Substitutions in a nanobody against an EthD family reductase

The target is an EthD family reductase from an unclassified Desulfovibrio, possibly a single domain of the protein.

Target sequence: MALKVIISYDGTGKDRFDRGYYCKNHIPHVRRVWEPFGLLDIRPFFPGIEREAQGTICISQCVFKDKAAMEAAFAAPGTQELMDDIPNFTDLPMQAGILSAMES

Starting nanobody, numbered sequentially rather than by an antibody scheme: DVQLQESGGGLVQAGGSLRLSCAASGSISSFFYVGWWRQAPGKEREFVARILDGEYIGLADSVKGRFTISIDSAENTLALQMNRLKPEDTAVYYCFAFGSGQYWGQGTQVTVSS

Here is the predicted structure of the unmutated complex.
Amino acid sequence: MALKVIISYDGTGKDRFDRGYYCKNHIPHVRRVWEPFGLLDIRPFFPGIEREAQGTICISQCVFKDKAAMEAAFAAPGTQELMDDIPNFTDLPMQAGILSAMES
Amino acid sequence: DVQLQESGGGLVQAGGSLRLSCAASGSISSFFYVGWWRQAPGKEREFVARILDGEYIGLADSVKGRFTISIDSAENTLALQMNRLKPEDTAVYYCFAFGSGQYWGQGTQVTVSS
């Protein structure tokens, strides 16, 4: 069963977040490292927030083919390279969460 | 930067029990992914057990019913209770966390004699 992981960055419209670098460099790097382990899709979104408002300024939805794929991807040696790349587009900390399929 | 330190490894007879503990320099309950991986001689590192978002427990099929993973928030530790140990459980066990970064402990040896 496919698993969705949300990667997010919170801040304001004043915080540095280089969208061009993220979409053109970071996202392709994520695909290179995680697709061999079963990443099916990664898609960035940039919510509209008011310049002074605190909120989520970037969301990326990752879709893994299953939980085992996610486990392997997070533990891969190449994942450290992805973490090391974050300062190239933002000083904000990465956050992650899952979109669980509720059994109801 | 987060540092992870395992303890509780050792030599145990088959059928016995061990409890591994992992201390973290940051709040362990705040990590998206915390867990245990192991590496037996000549094999690749393999998944054992993890907790997602402090809530969703997953265990490898080979350890279900024998191992239990938990977080002790008061002690800020991740624990792995290992029961009914088998020689094939012999490995170096690594504490692992993923969230704001990727973090591995140095590992603790578990040896199960037949």

Every structure and binding outcome described here comes from computational prediction, not from measurement.

Candidate 1. D53N leaves predicted affinity about the same as that of the starting design, which serves as the template. In the binder's CDR2, D53 has no consistent partner, and N53 only grazes A96 and G97 on a target strand. Exchanging a carboxylate for an amide probably matters little while the side chain is so loosely engaged. The substitution is not kept.

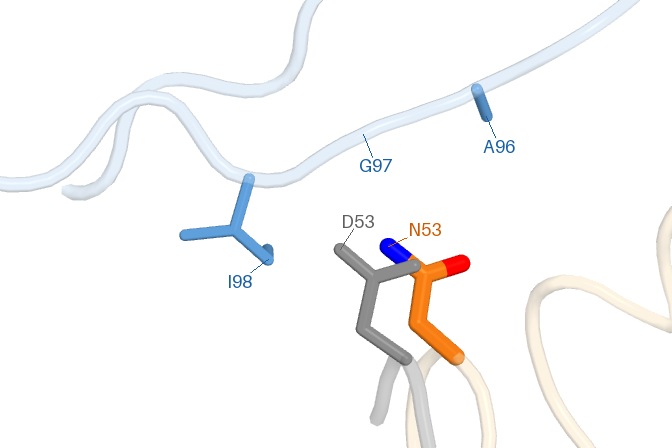
D53N near target A96, G97 and I98, with the old side chain in gray, the new one in orange and the target's residues in blue. Each close-up shows one of several predicted models, with close polar atoms joined by dashes; the description keeps to bonds found in a majority of the models.

Candidate 2. With Y33K, computed binding goes down sharply. The template's Y33, in CDR1, lies against target M70, E71 and F74 and hydrogen-bonds to E71. Lysine could in principle pair with that glutamate, yet the variant has no reliable predicted pose. A flexible, charged chain seems a poor replacement for a ring that covers nonpolar helix surface while also placing a hydroxyl.

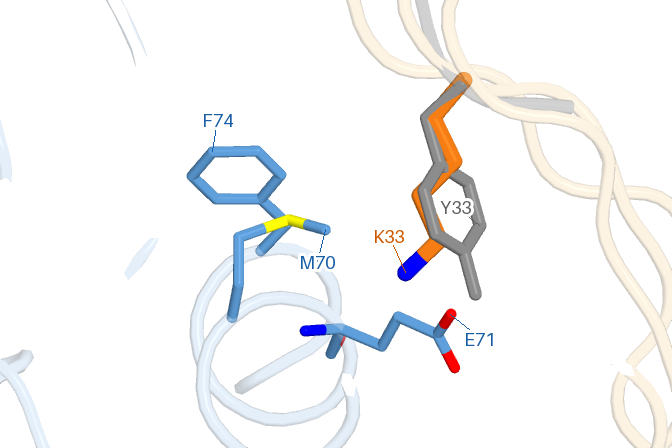
Y33K with target M70, E71 and F74.

Candidate 3. F98Y gives a much lower predicted affinity. F98 in the binder's CDR3 sits among target W34, F74, T79, M83 and M94, and tyrosine keeps these neighbors except W34. The patch is mostly hydrophobic and the added hydroxyl finds no hydrogen bond to the target, so its extra length or polarity is the likely cost.

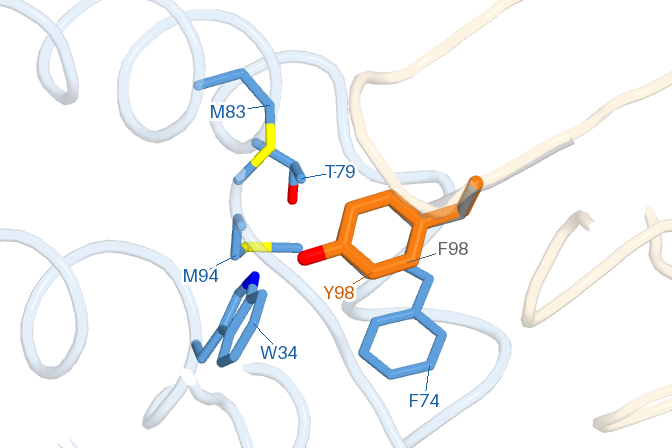
F98Y with target W34, F74, T79, M83 and M94.

Candidate 4. Computed binding goes down with G101N. The CDR3 glycine only brushes target M83, whereas asparagine rests against it and hydrogen-bonds to target Q80. Elsewhere, however, binder Y33 loses its hydrogen bond to target E71. The local gain may come at the price of a shifted fit, or the loop may depend on the backbone freedom of glycine.

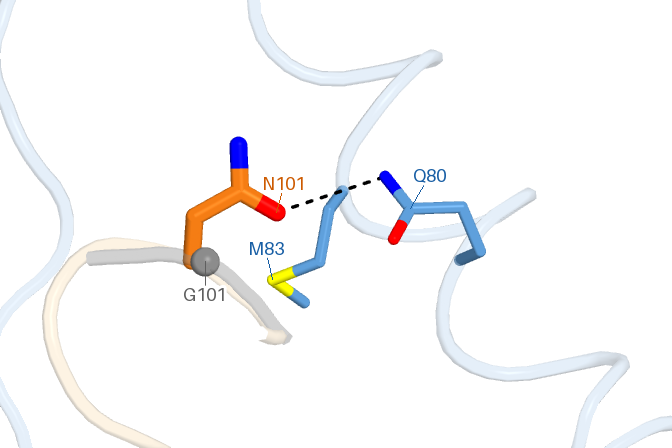
G101N with target Q80 and M83.

Candidate 5. R50L sends computed binding far down. In CDR2, R50 lies along target E71 and forms a salt bridge with it, while also sitting near the like charge of target K67. Leucine removes both the repulsion and the attraction, and the complex can no longer be modelled with confidence. The salt bridge appears to be worth much more than the nearby lysine costs.

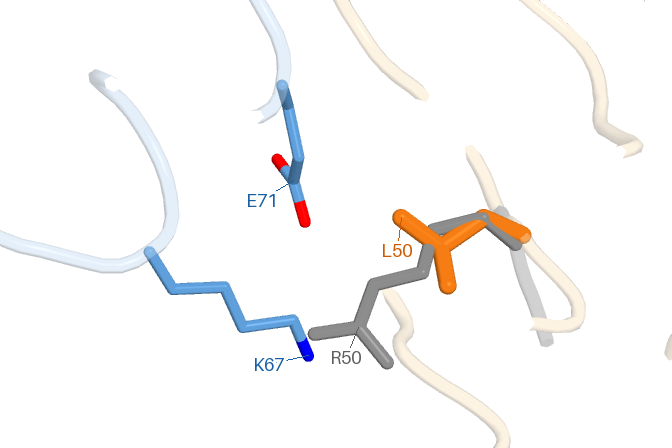
R50L with target K67 and E71.

Candidate 6. For F32D/Q102I, predicted affinity is far lower. The template's F32, in CDR1, fills a nonpolar site made of target V5, F74, A96, G97 and I98. Its Q102, in CDR3, touches target T79 and hydrogen-bonds to the backbone of F74 and A76. No dependable pose emerges for the variant. Aspartate would put a charge in the nonpolar site and isoleucine cannot make side-chain hydrogen bonds, so either could be responsible.

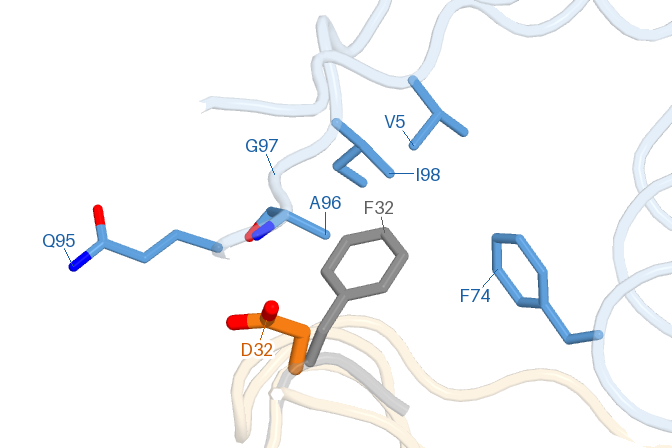
F32D, with the variant laid onto the template's pose, beside target V5, F74, Q95, A96, G97 and I98.

Candidate 7. Predicted affinity is much lower with F96Y. Binder F96, at the base of CDR3, lies against F74 and A75 on a target helix. The tyrosine variant has no trustworthy placement, so there are no new contacts to examine. The hydroxyl may be hard to accommodate in this particular template, but the contacts do not establish why.

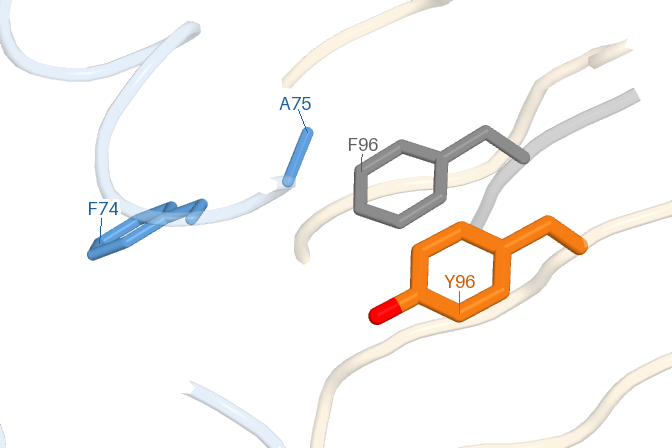
F96Y with target F74 and A75.

Candidate 8. F32M/S100L makes computed binding go down. M32 retains the phenylalanine's contacts with target F74, A96, G97 and I98 but no longer reaches V5. In CDR3, S100 skims target M83 and M94, and L100 similarly skims M94 and Q95. Binder G99 gains a backbone-to-backbone hydrogen bond with target A96, but target E71 loses its hydrogen bond from binder Y33 and its contact with binder F47. The looser hold on E71 may explain the decline, though neither substitution can be singled out.

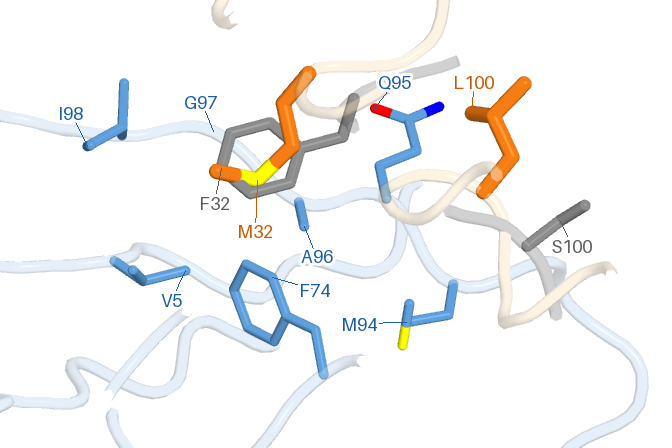
F32M/S100L with target V5, F74, M94, Q95, A96, G97 and I98.

Candidate 9. With F32H/Y33F, computed binding goes down a long way. The prediction does not settle on a pose for this pair of CDR1 substitutions. Histidine brings a smaller, more polar ring to the hydrophobic site that F32 occupies, and phenylalanine lacks the hydroxyl through which Y33 bonds to target E71. Both are plausible liabilities, and their shares cannot be separated.

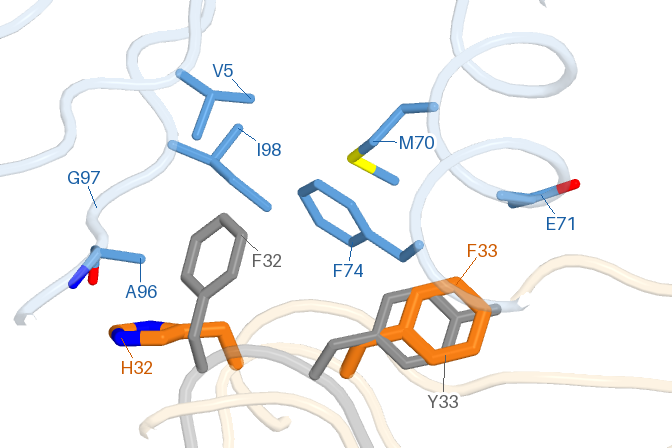
F32H/Y33F with target V5, M70, E71, F74, A96, G97 and I98.

Candidate 10. Y33Q/D53T has a far lower predicted affinity. Its binding geometry is also too uncertain to interpret. Glutamine can donate hydrogen bonds, but it lacks the flat ring that Y33 lays against target M70, E71 and F74. Because binder D53 has no steady contact to lose, suspicion falls mainly on position 33, in line with candidate 2, although threonine is not tested alone.

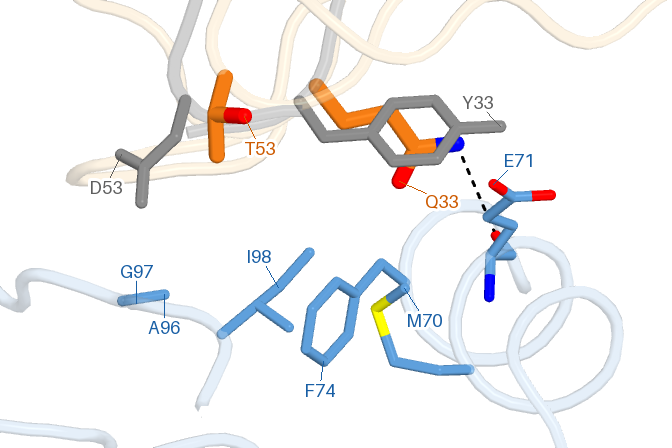
Y33Q/D53T with target M70, E71, F74, A96, G97 and I98.

Candidate 11. Computed binding goes down steeply with F96W/F98L. Binder W96 meets target F74 and A75, just as phenylalanine does. L98 keeps target F74, T79 and M83 but gives up W34 and M94. Binder F32 moves off target V5, G97 and I98 toward M94, binder D53 reaches target A96, and the backbone of binder Q102 bonds to target Q80. With one side chain enlarged and another reduced, the interface rearranges, and this candidate alone cannot assign the loss.

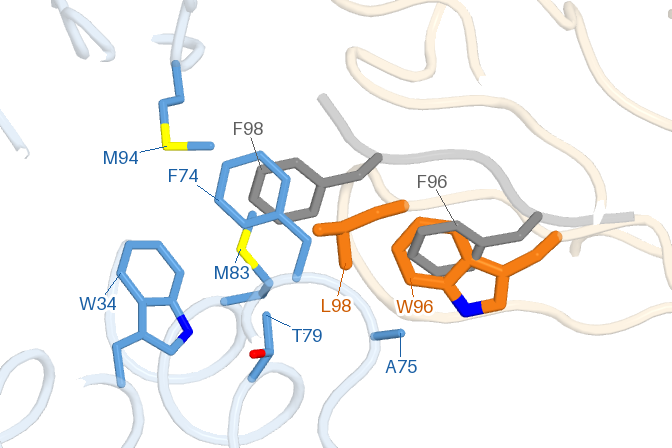
F96W/F98L with target W34, F74, A75, T79, M83 and M94.

Candidate 12. S100T/G101D results in a much lower predicted affinity. The original CDR3 residues make only glancing contact, S100 with target M83 and M94, and G101 with M83. Even so, the variant cannot be placed reliably. A branched residue followed by the loss of glycine may distort the loop, and the new charge may be unwelcome near methionine. The two effects remain entangled.

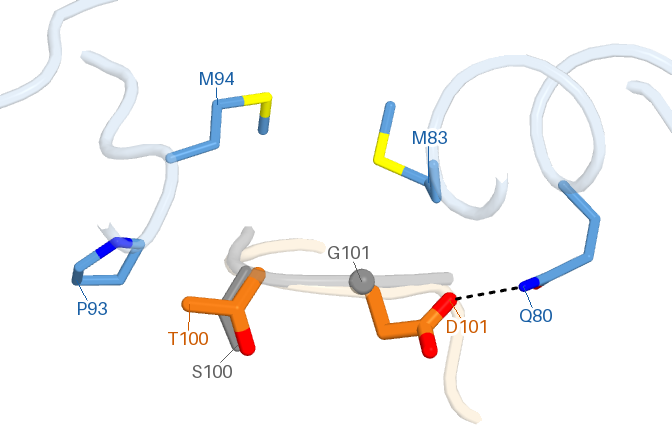
S100T/G101D with target Q80, M83, P93 and M94.

Candidate 13. With F98L, computed binding goes up. Leucine holds on to target F74, T79 and M83 and releases W34 and M94. Binder F32 shifts onto target M83 and M94, leaving V5, F74 and G97, and binder L52 gains target A96. A smaller hydrophobic residue at 98 seems to let its neighbors settle differently, whereas the larger, more polar tyrosine does poorly. The comparison also points to F96W, at least alongside L98, as the liability in candidate 11. The F98L design becomes the template.

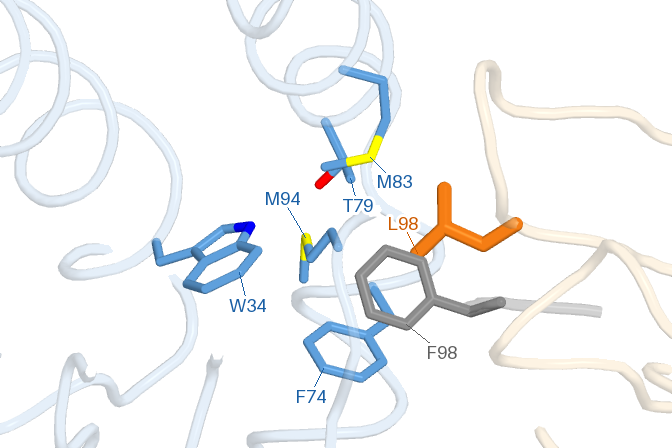
F98L with target W34, F74, T79, M83 and M94.

Candidate 14. On the new template, Q102R gives a lower predicted affinity. Binder Q102 now hydrogen-bonds to the backbone of target F74, A75 and A76, touches Q80 and bonds to it through its own backbone. Arginine keeps most of this and adds contact with A76 and P77, but drops the bond to F74. Binder F32 and L52 gain target F74, and D53 bonds to the backbone of target A96, while binder L98 loses target M83 and W104 loses A75. The compact amide probably suits this helix end better than the long, charged chain. Q102 stays.

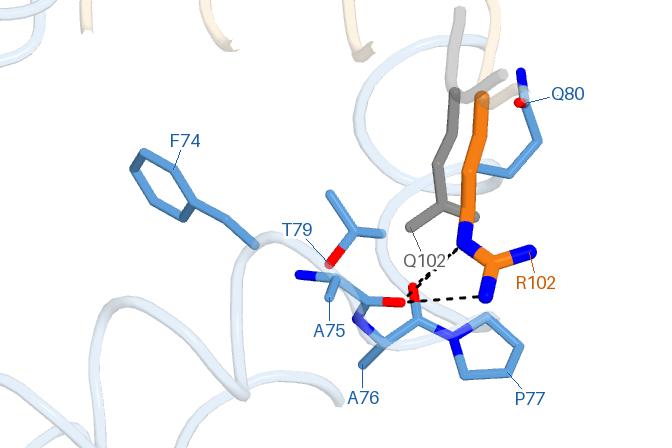
Q102R with target F74, A75, A76, P77, T79 and Q80.

Candidate 15. F96Y, now alongside L98, leaves computed binding essentially unchanged. Tyrosine keeps target F74 and A75 and adds a hydrogen bond to the F74 backbone, while binder Q102 loses its own bond to that backbone. Binder F32 and L52 gain F74 and the S100 backbone bonds to target Q80, but L98 lets go of target M83. These gains and losses appear to cancel, and F96 stays. The contrast with candidate 7 suggests that tolerance for this hydroxyl depends on the residue at binder position 98.

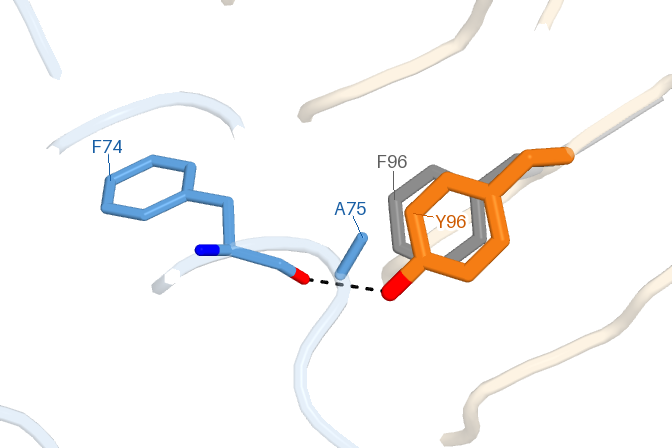
F96Y with target F74 and A75.

Candidate 16. Predicted affinity is lower with F32Y. Both rings lie against target M83 and M94, and the only other difference is a new contact between binder Q102 and target T79. The contacts therefore do not explain the decline. One possibility is that the hydroxyl sheds water near the methionines without gaining a partner. The template keeps F32.

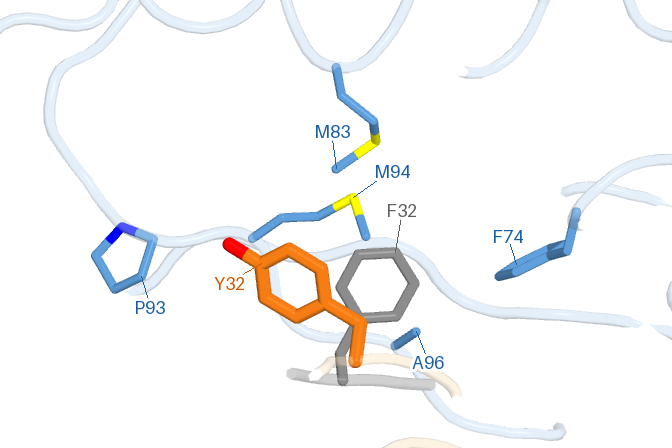
F32Y with target F74, M83, P93, M94 and A96.

Candidate 17. D53N/G99S makes computed binding go up. In the template, binder D53 rests on target A96. N53 lies against both Q95 and A96 and hydrogen-bonds to Q95 and to the A96 backbone. In CDR3, S99 only grazes target M83, as glycine does. Binder F32 trades M83 for target F74 and Q95, Q102 gains target T79, and L52 loses target G97. An amide can both donate and accept hydrogen bonds, which plausibly suits this strand. However, D53N alone makes no clear difference on the starting template and G99S is never tested alone, so the credit belongs to the pair. Both are carried forward.

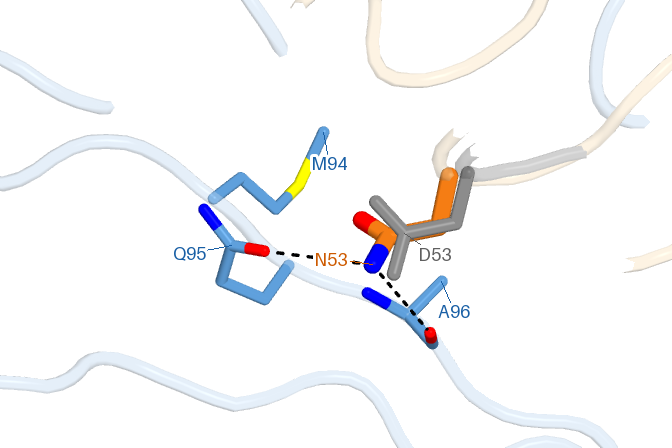
D53N with target M94, Q95 and A96.

The best design overall is candidate 17, which carries D53N/F98L/G99S. Its predicted affinity is far higher than that of the starting nanobody, and its interface is modelled with confidence.

Final sequence: DVQLQESGGGLVQAGGSLRLSCAASGSISSFFYVGWWRQAPGKEREFVARILNGEYIGLADSVKGRFTISIDSAENTLALQMNRLKPEDTAVYYCFALSSGQYWGQGTQVTVSS

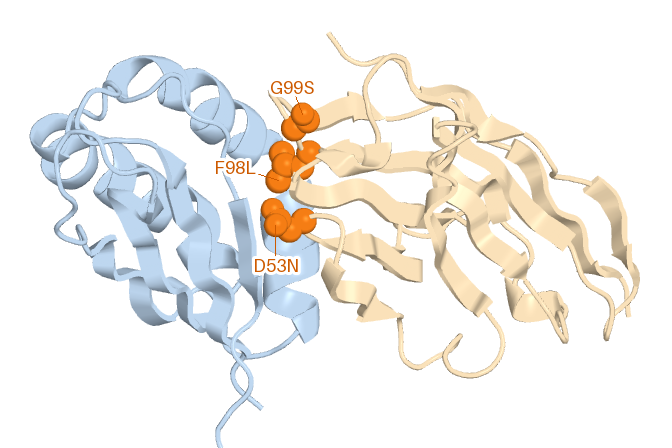
The final complex, with the target in pale blue, the binder in pale orange and the side chains that differ from the start as orange spheres.

The predictions favor a binder that covers the hydrophobic surface around target F74 and places polar groups at its borders. At binder position 32 they favor phenylalanine, which in the final design meets target I7, F74, M94, Q95 and A96. At 98 they favor leucine over either aromatic residue tried, against target F74, T79 and M83. Phenylalanine at 96 covers target F74 and A75, with tyrosine tolerated only in the L98 background. Binder L52 and Y56 extend the coverage along the target strand to I98.

Among the polar contacts, the predictions favor keeping tyrosine at 33 and arginine at 50, which engage target E71 through a hydrogen bond and a salt bridge, flanked by framework W37 and F47. Glutamine at 102 suits the target backbone from F74 to A76 and around Q80. Asparagine at 53, in the company of L98 and S99, bonds to target Q95 and A96.

The predictions disfavor unpartnered hydroxyls at binder positions 32 and 98, replacements for Y33 or R50, arginine at 102 and tryptophan at 96 beside L98. Every candidate that enlarges S100 or G101 also has a lower predicted affinity. An added hydrogen bond is not enough on its own, since several candidates gain one while losing established contacts elsewhere, and their computed binding does not go up.